Biochemist: The target is an M15 family peptidase from an Elusimicrobiota bacterium, possibly just one domain of it, and the starting design is a 66-residue helical minibinder.

Target: MVKVLTYEEKVNLFGDPKPKPADKNGYAILDKKFLENIKMFEFPVIGKYMFHVKVFSQLLKVLEQVKEAGLDKEIDVKITRQAGGTFVPRYQRWSPNYPLSSHAFGIAIDMFSVGSDGVIEKTKWSKEFVKIFKQNGFVWGGDFKSFYDPIHFEVNKIL

Starting binder: QLTEDELLDLLQELFEAFSSGDDDNKEFKKAFKKFKKAVKESKKDLSPGFYRIFRYFLLMFERELK

Predicted structure:
């Protein structure tokens, strides 16, 4: 069974974002001190993105290994930059009635594969691609039992 | 008008000004006005994903100034 960090586990590991609804559209106002943990980094293949300082190196290693394996060809970089994302200060399902998203902790990335045309359910990754993420402390949304989220990868442990 | 990477650099400057703890928020206000203007002037050329994030920071930081 794939393990996603609980909210309390994320707070303990990454800091308390202390969210407040920014509006009814699912954006969150995050604590100023928490935001100090979110920095800009240059990643191979995909370029500049914001990520949590404690785990950006794990995403860096993923993308280095993906590139060395020639698996970077699976990533549609243009669509990923247009529609994907890492840090997004929002609630799950874009509603403040749900828990804060892992994207708001800066520990998740959404990417689209070549051929998906920006459609979440059409994104497909090779087994080797997903394995690289898992080896670097991520879980994959394609393994979620409650809903299928193949664009989504998130950290479930600090290495 | 600026590229996405140049806007990300301005956003980093805004984060640094926000984090500095400037008592009267003078540097933060200056950085925010610069970022806001740059986002508006560059809107046509931005990918939707980056525009959405830049717009979020405009909304969030504007609330901090009030």
């Amino acid at each position: 069974m794939v393990k996603v960090l609980t909210y309390e586990e994320k707070v303990n590991l990454f800091g308390d974002p202390k969210p407040k609804p920014a509006d009814k559209n699912g954006y969150a106002i995050l604590d100023k001190k928490f935001l100090e943990n979110i920095k800009m980094f240059e990643f191979p293949v995909i370029g500049k993105y914001m990520f949590h300082v404690k785990v950006f190196s794990q995403l860096l290693k993923v993308l280095e290994q993906v590139k060395e394996a020639g698996l970077d060809k699976e990533i549609d970089v243009k669509i990923t930059r247009q529609a994907g994302g890492t840090f997004v200060p929002r609630y799950q399902r874009w509603s403040p009635n749900y828990p804060l998203s892992s994207h708001a902790f800066g520990i998740a990335i959404d990417m689209f594969s070549v051929g998906s045309d920006g459609v979440i359910e059409k994104t497909k990754w090779s087994k080797e691609f997903v394995k690289i993420f898992k080896q670097n402390g991520f879980v994959w949304g394609g393994d979620f039992k409650s809903f299928y989220d193949p664009i989504h990868f998130e950290v479930n442990k600090i290495l | 008008q600026l590229t996405e990477d140049e806007l990300l650099d301005l956003l980093q400057e805004l984060f640094e000004a926000f984090s500095s703890g400037d008592d009267d928020n003078k540097e933060f206000k200056k950085a925010f006005k610069k970022f806001k203007k740059a986002v508006k002037e560059s809107k046509k050329d931005l990918s939707p994903g980056f525009y959405r994030i830049f717009r979020y920071f405009l909304l969030m930081f504007e609330r901090e100034l009030k």

How does the binder sit?

Structural biologist: The model cannot place it with confidence, so there are no starting contacts to describe. Every structure and outcome here is computed, with no measurement behind it.

Biochemist: What happens with F18->W in the binder's first helix and S47->E in the loop before its third?

Structural biologist: Predicted affinity stays about level. The variant has no reliable pose either, and the starting design remains the parent.

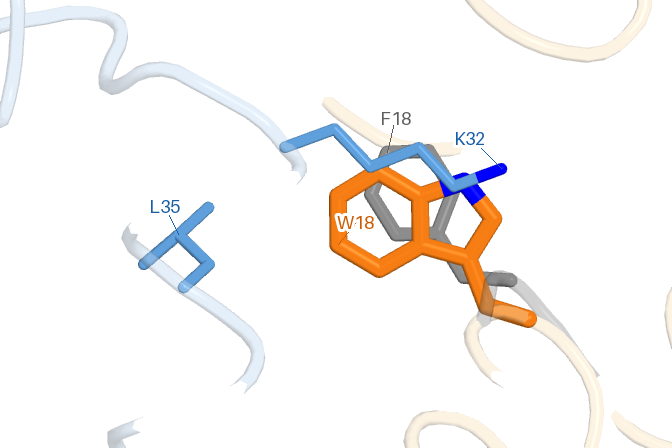
F18->W beside target K32 and L35, with the old side chain gray, the new one orange and target residues blue. The close-ups each come from a single predicted structure, whose polar contacts are dashed; the discussion ignores those that don't recur across predictions.

Biochemist: And P48->R alone, at the start of the third helix?

Structural biologist: The predicted effect is negligible. Placement is still uncertain, and the substitution is not kept.

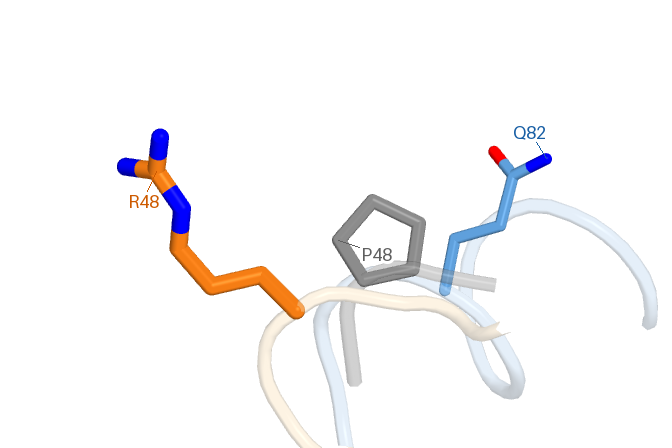
P48->R beside target Q82.

Biochemist: What about D5->A and L11->R in the first helix, with F50->K and M60->A in the third?

Structural biologist: By the model, this variant is less likely to bind. Removing three hydrophobic side chains might unsettle the binder's fold, but without a trustworthy pose that is a guess.

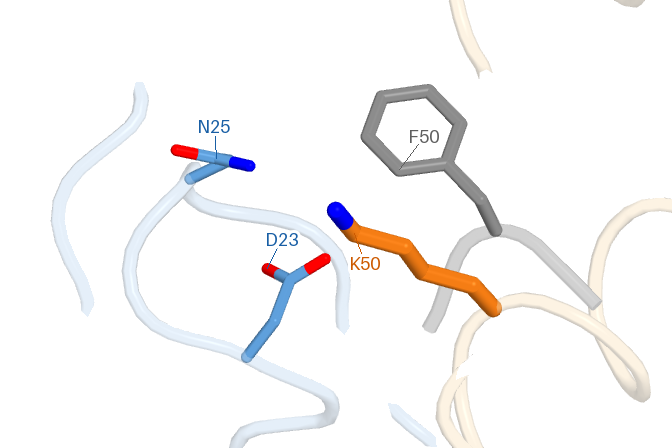
F50->K near target D23 and N25, with the old binder laid onto the new pose.

Biochemist: Does F57->M, in the third helix, change anything?

Structural biologist: Predicted binding is much the same, and the pose remains unresolved. The parent keeps F57.

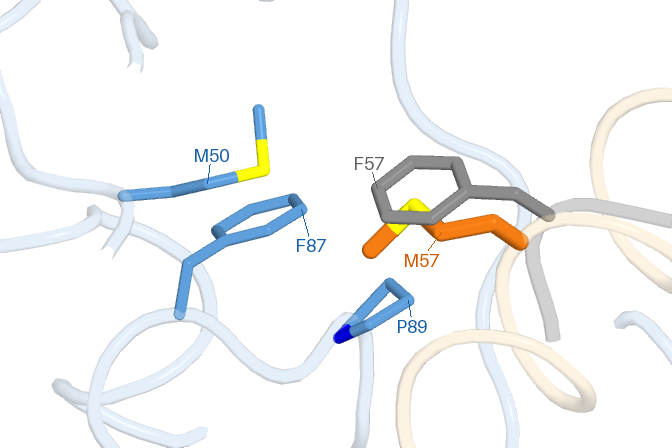
F57->M among target M50, F87 and P89.

Biochemist: Take L8->M in the first helix, D23->E and S47->A in the loops, and P48->R again.

Structural biologist: Predicted affinity rises, and this becomes the parent, now with a definite pose. Binder M8 lies against target M40 and K48, and binder A47 against target R81. Binder R48 touches target A83 and forms a backbone-to-backbone hydrogen bond with target Q82, while binder E23 has no consistent partner. Replacing proline frees a backbone NH, which may help, but P48->R did little alone, so the credit belongs to the combination.

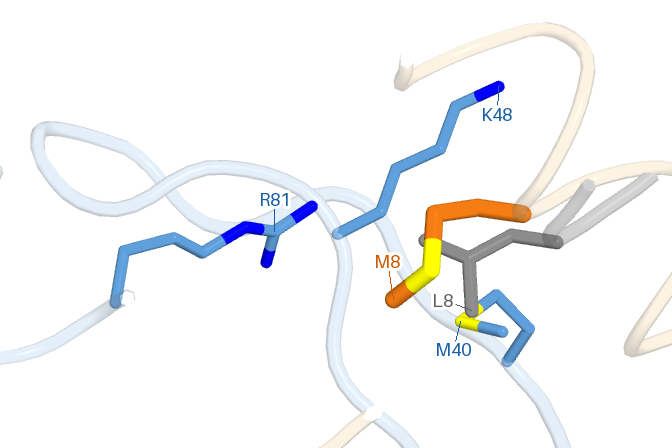
L8->M beside target M40, K48 and R81.

Biochemist: Consider E4->Q, Q12->K and F18->I, all in the first helix. In the parent, E4 forms a salt bridge with target R81, Q12 rests on target M40, and F18 on target K32 and L35.

Structural biologist: The predicted effect is negative, and the pose becomes uncertain again. Losing an acid and adding a lysine may suit this lysine- and arginine-bearing surface poorly, though the lost aromatic ring could matter too.

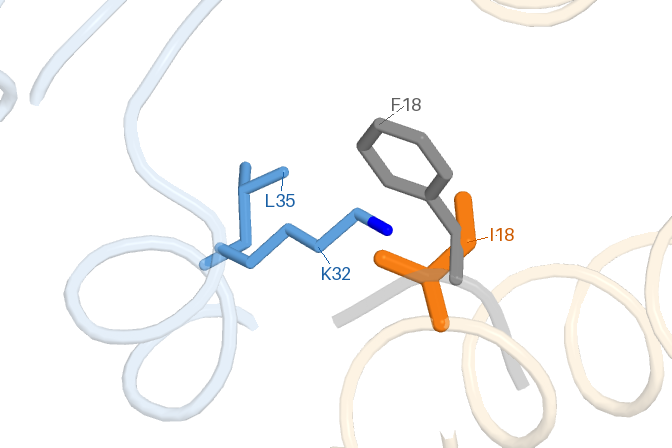
F18->I beside target K32 and L35.

Biochemist: What of N25->T and Y56->H? The binder's loop residue N25 hydrogen-bonds to target K32. Its Y56, in the third helix, contacts target Y27, I29 and P89 and hydrogen-bonds to the backbone of target L30.

Structural biologist: Predicted binding is weaker, with no dependable pose. Histidine probably cannot match tyrosine's reach and nonpolar surface, but the change at 25 may contribute.

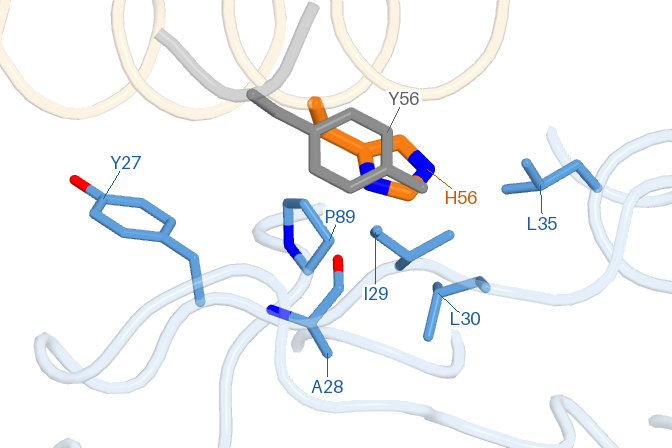
Y56->H among target Y27, A28, I29, L30, L35 and P89.

Biochemist: How about S19->V and G49->Y? Binder S19 sits against target L35, and G49, early in the third helix, only grazes target R81 and G84.

Structural biologist: Predicted affinity is higher, and both are carried forward. Binder V19 contacts target L35 and E36. The binder's new Y49 brushes the target's own Y49, along with its M50, R81, Q82, G84 and F87. Binder F18 gains a backbone hydrogen bond to target K32, although contacts with target A22, I29 and A83 are lost. Both substitutions add nonpolar surface, a plausible reason for the gain.

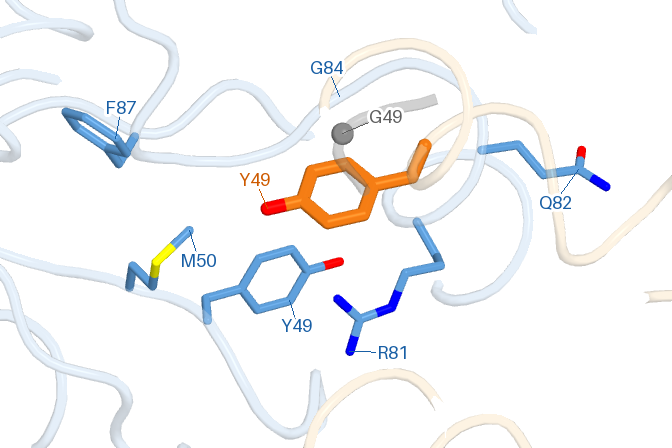
G49->Y among target Y49, M50, R81, Q82, G84 and F87.

Biochemist: Then D5->M, D9->S, R48->Y and Y56->L. Binder D5 skims target K48, and D9 forms a salt bridge with it. Binder R48 lies on target Q82, and Y56 on target Y27 and P89.

Structural biologist: Predicted affinity falls sharply, and the model can no longer place the binder. Both acids near target K48 are gone, as is the ring at 56, and any of the four changes could be responsible.

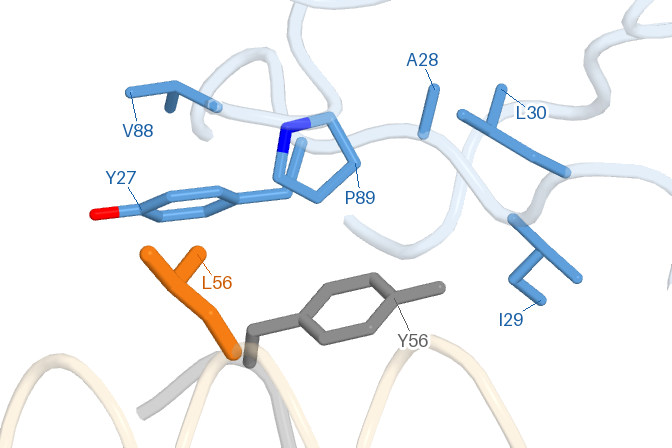
Y56->L among target Y27, A28, I29, L30, V88 and P89.

Biochemist: And F18->M with Y49->E? Binder F18 has its packing and backbone bond at target K32 and also touches target L35, while binder Y49 has those light contacts.

Structural biologist: The variant is less likely to bind, by the model. Binder E49 makes a salt bridge with target R81, hydrogen-bonds to target T86 and touches target Y49 and G85, but binder M18 hardly reaches target K32 and L35. The new polar contacts apparently do not make up for losing two aromatic rings.

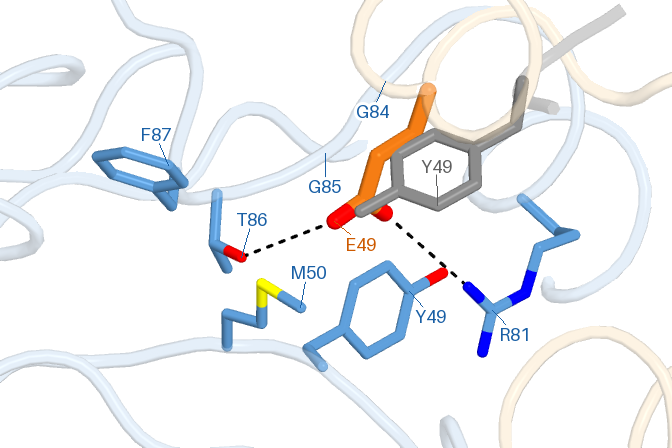
Y49->E among target Y49, M50, R81, G84, G85, T86 and F87.

Biochemist: What does F50->N do alone? That third-helix phenylalanine has no consistent contact with the target.

Structural biologist: Predicted binding is stronger, giving a new parent. Binder N50 hydrogen-bonds to target R81, whose guanidinium is a natural donor for an amide oxygen. Elsewhere, binder R48 gains hydrogen bonds with target Q82 and binder E23 pairs with target K32, though binder E4 loses its salt bridge and some packing on target L35 and Y27 goes. This substitution earns the credit, probably by giving target R81 a polar partner.

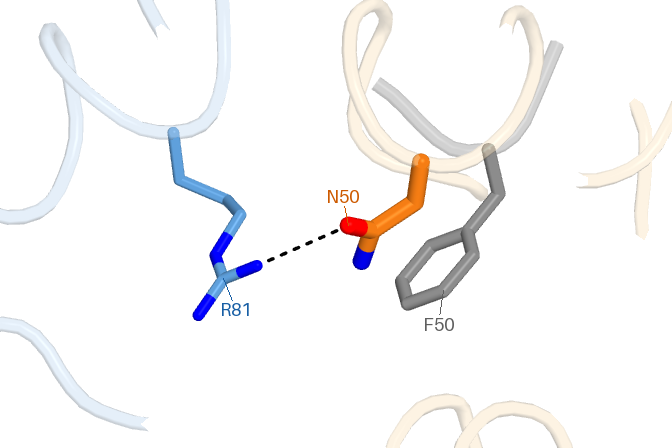
F50->N beside target R81.

Biochemist: Consider F15->L, F18->Y and I53->L. Binder F15 sits against target L35, I38 and M50, F18 against target K32, and I53, in the third helix, against target F87.

Structural biologist: The predicted effect is positive, and all three stay. Binder Y18 and L53 keep their predecessors' contacts, while L15 only brushes target I38 and M50. Binder L11 now reaches target M50, Q12 hydrogen-bonds to the backbone of target M40, and Y56 touches target A28. Some packing on target I29, T86 and W94 is lost. A smaller residue at 15 may let the first helix settle differently, but no substitution is isolated.

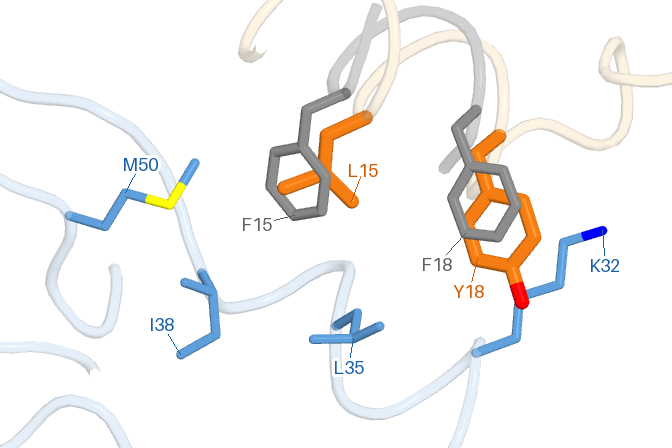
F15->L and F18->Y beside target K32, L35, I38 and M50.

Biochemist: What about M8->V, D9->R and Y18->S? Binder M8 rests on target M40, D9 pairs with target K48, and Y18 packs and bonds with target K32.

Structural biologist: Predicted affinity is far lower. Binder V8 still contacts target M40 and adds K48, but binder R9 finds no steady partner and S18 scarcely touches target K32. The new contacts of binder L11 and Q12 also disappear. Likely causes are the positive charge facing a lysine and the missing ring at 18.

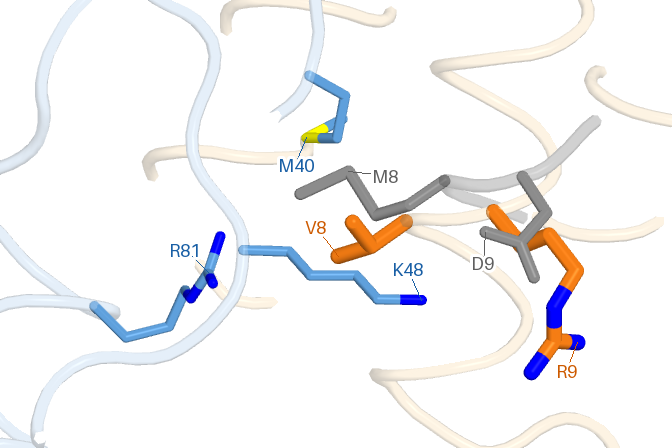
M8->V and D9->R near target M40, K48 and R81.

Biochemist: How do M8->L, Y49->H and R63->E fare? Binder M8 touches target M40, and R63, late in the third helix, target I29. In this parent, binder Y49 lies against target Y49, R81, G85 and V88, and hydrogen-bonds to target T86 and the backbones of Q82 and F87.

Structural biologist: Predicted binding is much weaker. Binder L8 retains target M40, but E63 has no stable contact. Binder H49 keeps only target Y49 and G85, plus a bond to the backbone of target G84, and binder N50 loses target R81. I suspect mainly the thinned network around position 49.

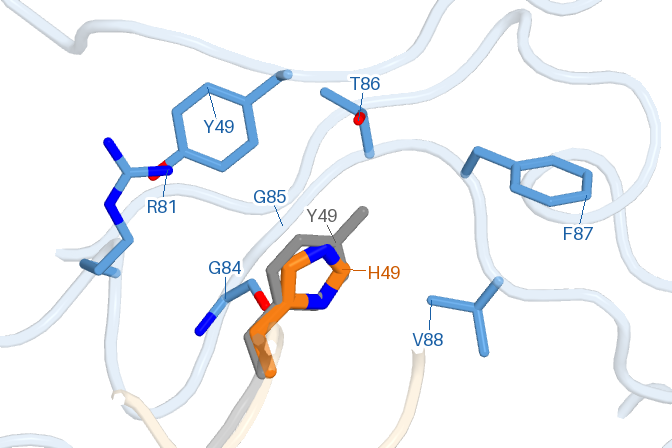
Y49->H among target Y49, R81, G84, G85, T86, F87 and V88.

Biochemist: And M8->L with M60->V? Binder M8 is on target M40, and M60, in the third helix, on target L35.

Structural biologist: By the model, this variant is more likely to bind, and it becomes the parent. Binder L8, the starting residue restored, contacts target M40 and K48, while V60 just grazes target I29. These small shifts don't explain the gain well. They do suggest that leucine at 8 was not the previous variant's problem.

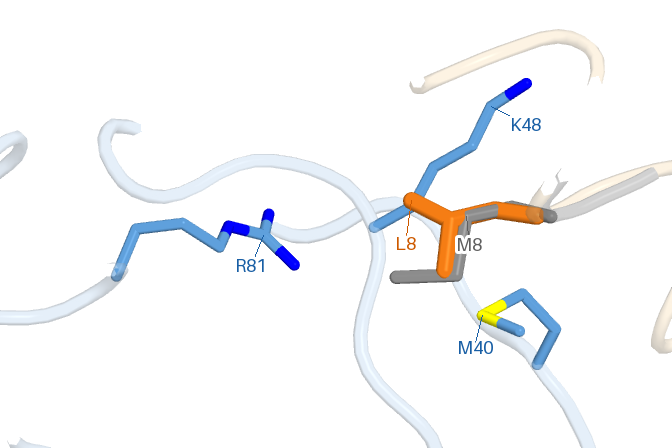
M8->L beside target M40, K48 and R81.

Biochemist: Take V19->A, Y49->W, L53->K and E64->S. Binder V19 contacts target L35 and E36, Y49 has its network along target R81 to V88, L53 sits on target F87, and E64 lightly touches target K32.

Structural biologist: The predicted effect is strongly negative, and no reliable pose survives. Tryptophan is bulkier than tyrosine and lacks its hydroxyl, and lysine puts a charge where leucine met a nonpolar ring. Either could matter, as could the other two changes.

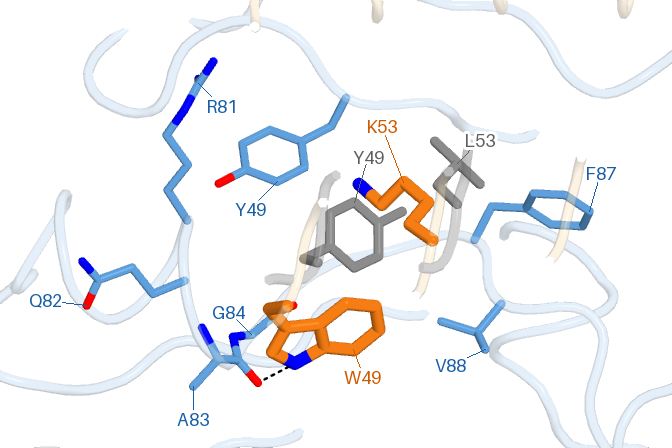
Y49->W and L53->K near target Y49, R81, Q82, A83, G84, F87 and V88.

Biochemist: What of Q12->M, Y49->H, Y56->H and L58->I? Binder Q12 lies on target K39 and M40, bonding to the latter's backbone, and Y49 has the same network. Binder Y56 contacts target Y27, A28 and P89 and bonds to the backbones of A28 and L30. Binder L58 has no regular partner.

Structural biologist: Predicted affinity falls. Binder M12 adds target M50 but loses the hydrogen bond, and I58 stays uninvolved. Binder H49 has only a bond to the backbone of target G84, and H56 keeps just target Y27 and the A28 bond. Binder D5 gains a salt bridge with target R81, but the shorter rings probably give up too much.

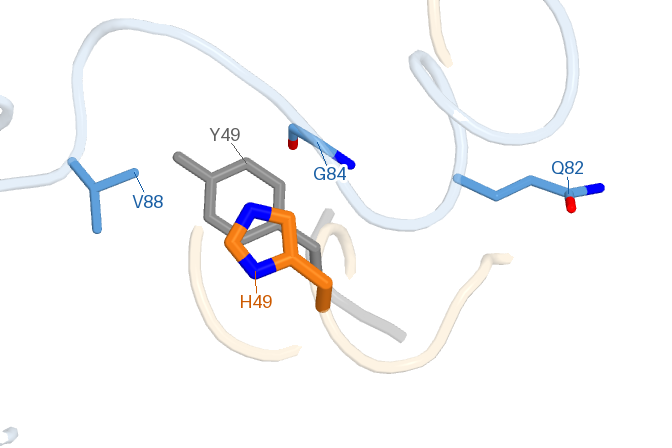
Y49->H near target Q82, G84 and V88, with the old binder laid onto the new pose.

Biochemist: And D9->N, L15->Q, E23->M and A47->P? Binder D9 and E23 form salt bridges with target K48 and K32, respectively. Binder L15 skims target L35, I38 and M50, and A47 touches target R81.

Structural biologist: Predicted affinity is lower. Binder N9 still hydrogen-bonds to target K48, M23 has no steady partner, and P47 stays on target R81. Binder Q15 touches target M50 and bonds to the backbones of target L35 and I38. Losing both charge pairs may outweigh those bonds, even though binder E4 regains its bridge to target R81.

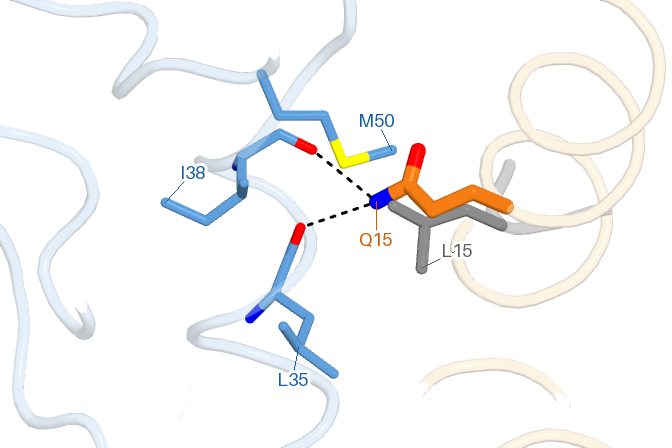
L15->Q beside target L35, I38 and M50.

Biochemist: How about F32->Y in the binder's second helix and F54->L in its third? Neither phenylalanine consistently contacts the target.

Structural biologist: Predicted binding is essentially unchanged, so the parent stands. The replacements also stay off the interface, with only minor packing shifts elsewhere, which fits the neutral result.

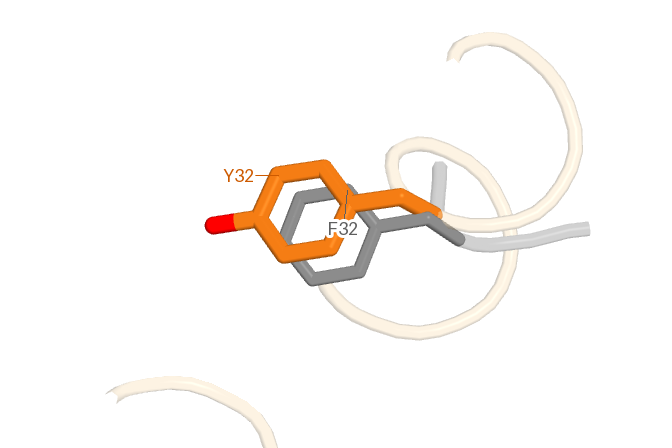
F32->Y, with no target residue close enough to be drawn.

Biochemist: Which design comes out best overall?

Structural biologist: The one reached with M8->L and M60->V. It has a confident modelled interface and far higher predicted affinity than the start, from which it differs by F15->L, F18->Y, S19->V, D23->E, S47->A, P48->R, G49->Y, F50->N, I53->L and M60->V.

Final binder: QLTEDELLDLLQELLEAYVSGDEDNKEFKKAFKKFKKAVKESKKDLARYNYRLFRYFLLVFERELK

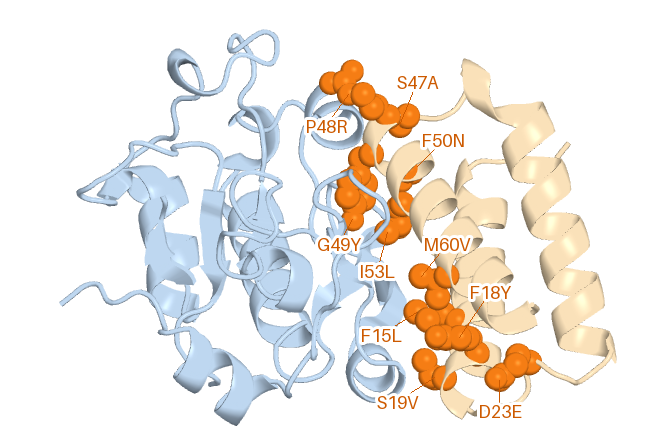
The whole final complex, with the target pale blue, the binder pale orange and side chains that differ from the start as orange spheres.

Biochemist: So what does this target want from a binder?

Structural biologist: The predictions favor an interface built mainly from the first and third helices. On the third, they favor tyrosine at 49 along target R81 to V88, and tyrosine at 56 against target Y27, A28 and P89, each combining packing with hydrogen bonds. Binder R48 bonds with target Q82, and nonpolar L53 and F57 cover target F87. Asparagine at 50, facing target R81, is the only gain traced to a single substitution.

On the first helix, they favor leucines at 8 and 11 against target M40 and M50, glutamine at 12 for the backbone of target M40, an aromatic ring at 18 on target K32, and valine at 19 on target L35. Acids at 9 and at loop position 23 complement target K48 and K32.

They argue against replacing the tyrosines at 49 and 56, giving up the ring at 18, removing the acid at 9, or putting a charge at 53. Each of those changes came bundled with others, so the warnings rest on inference.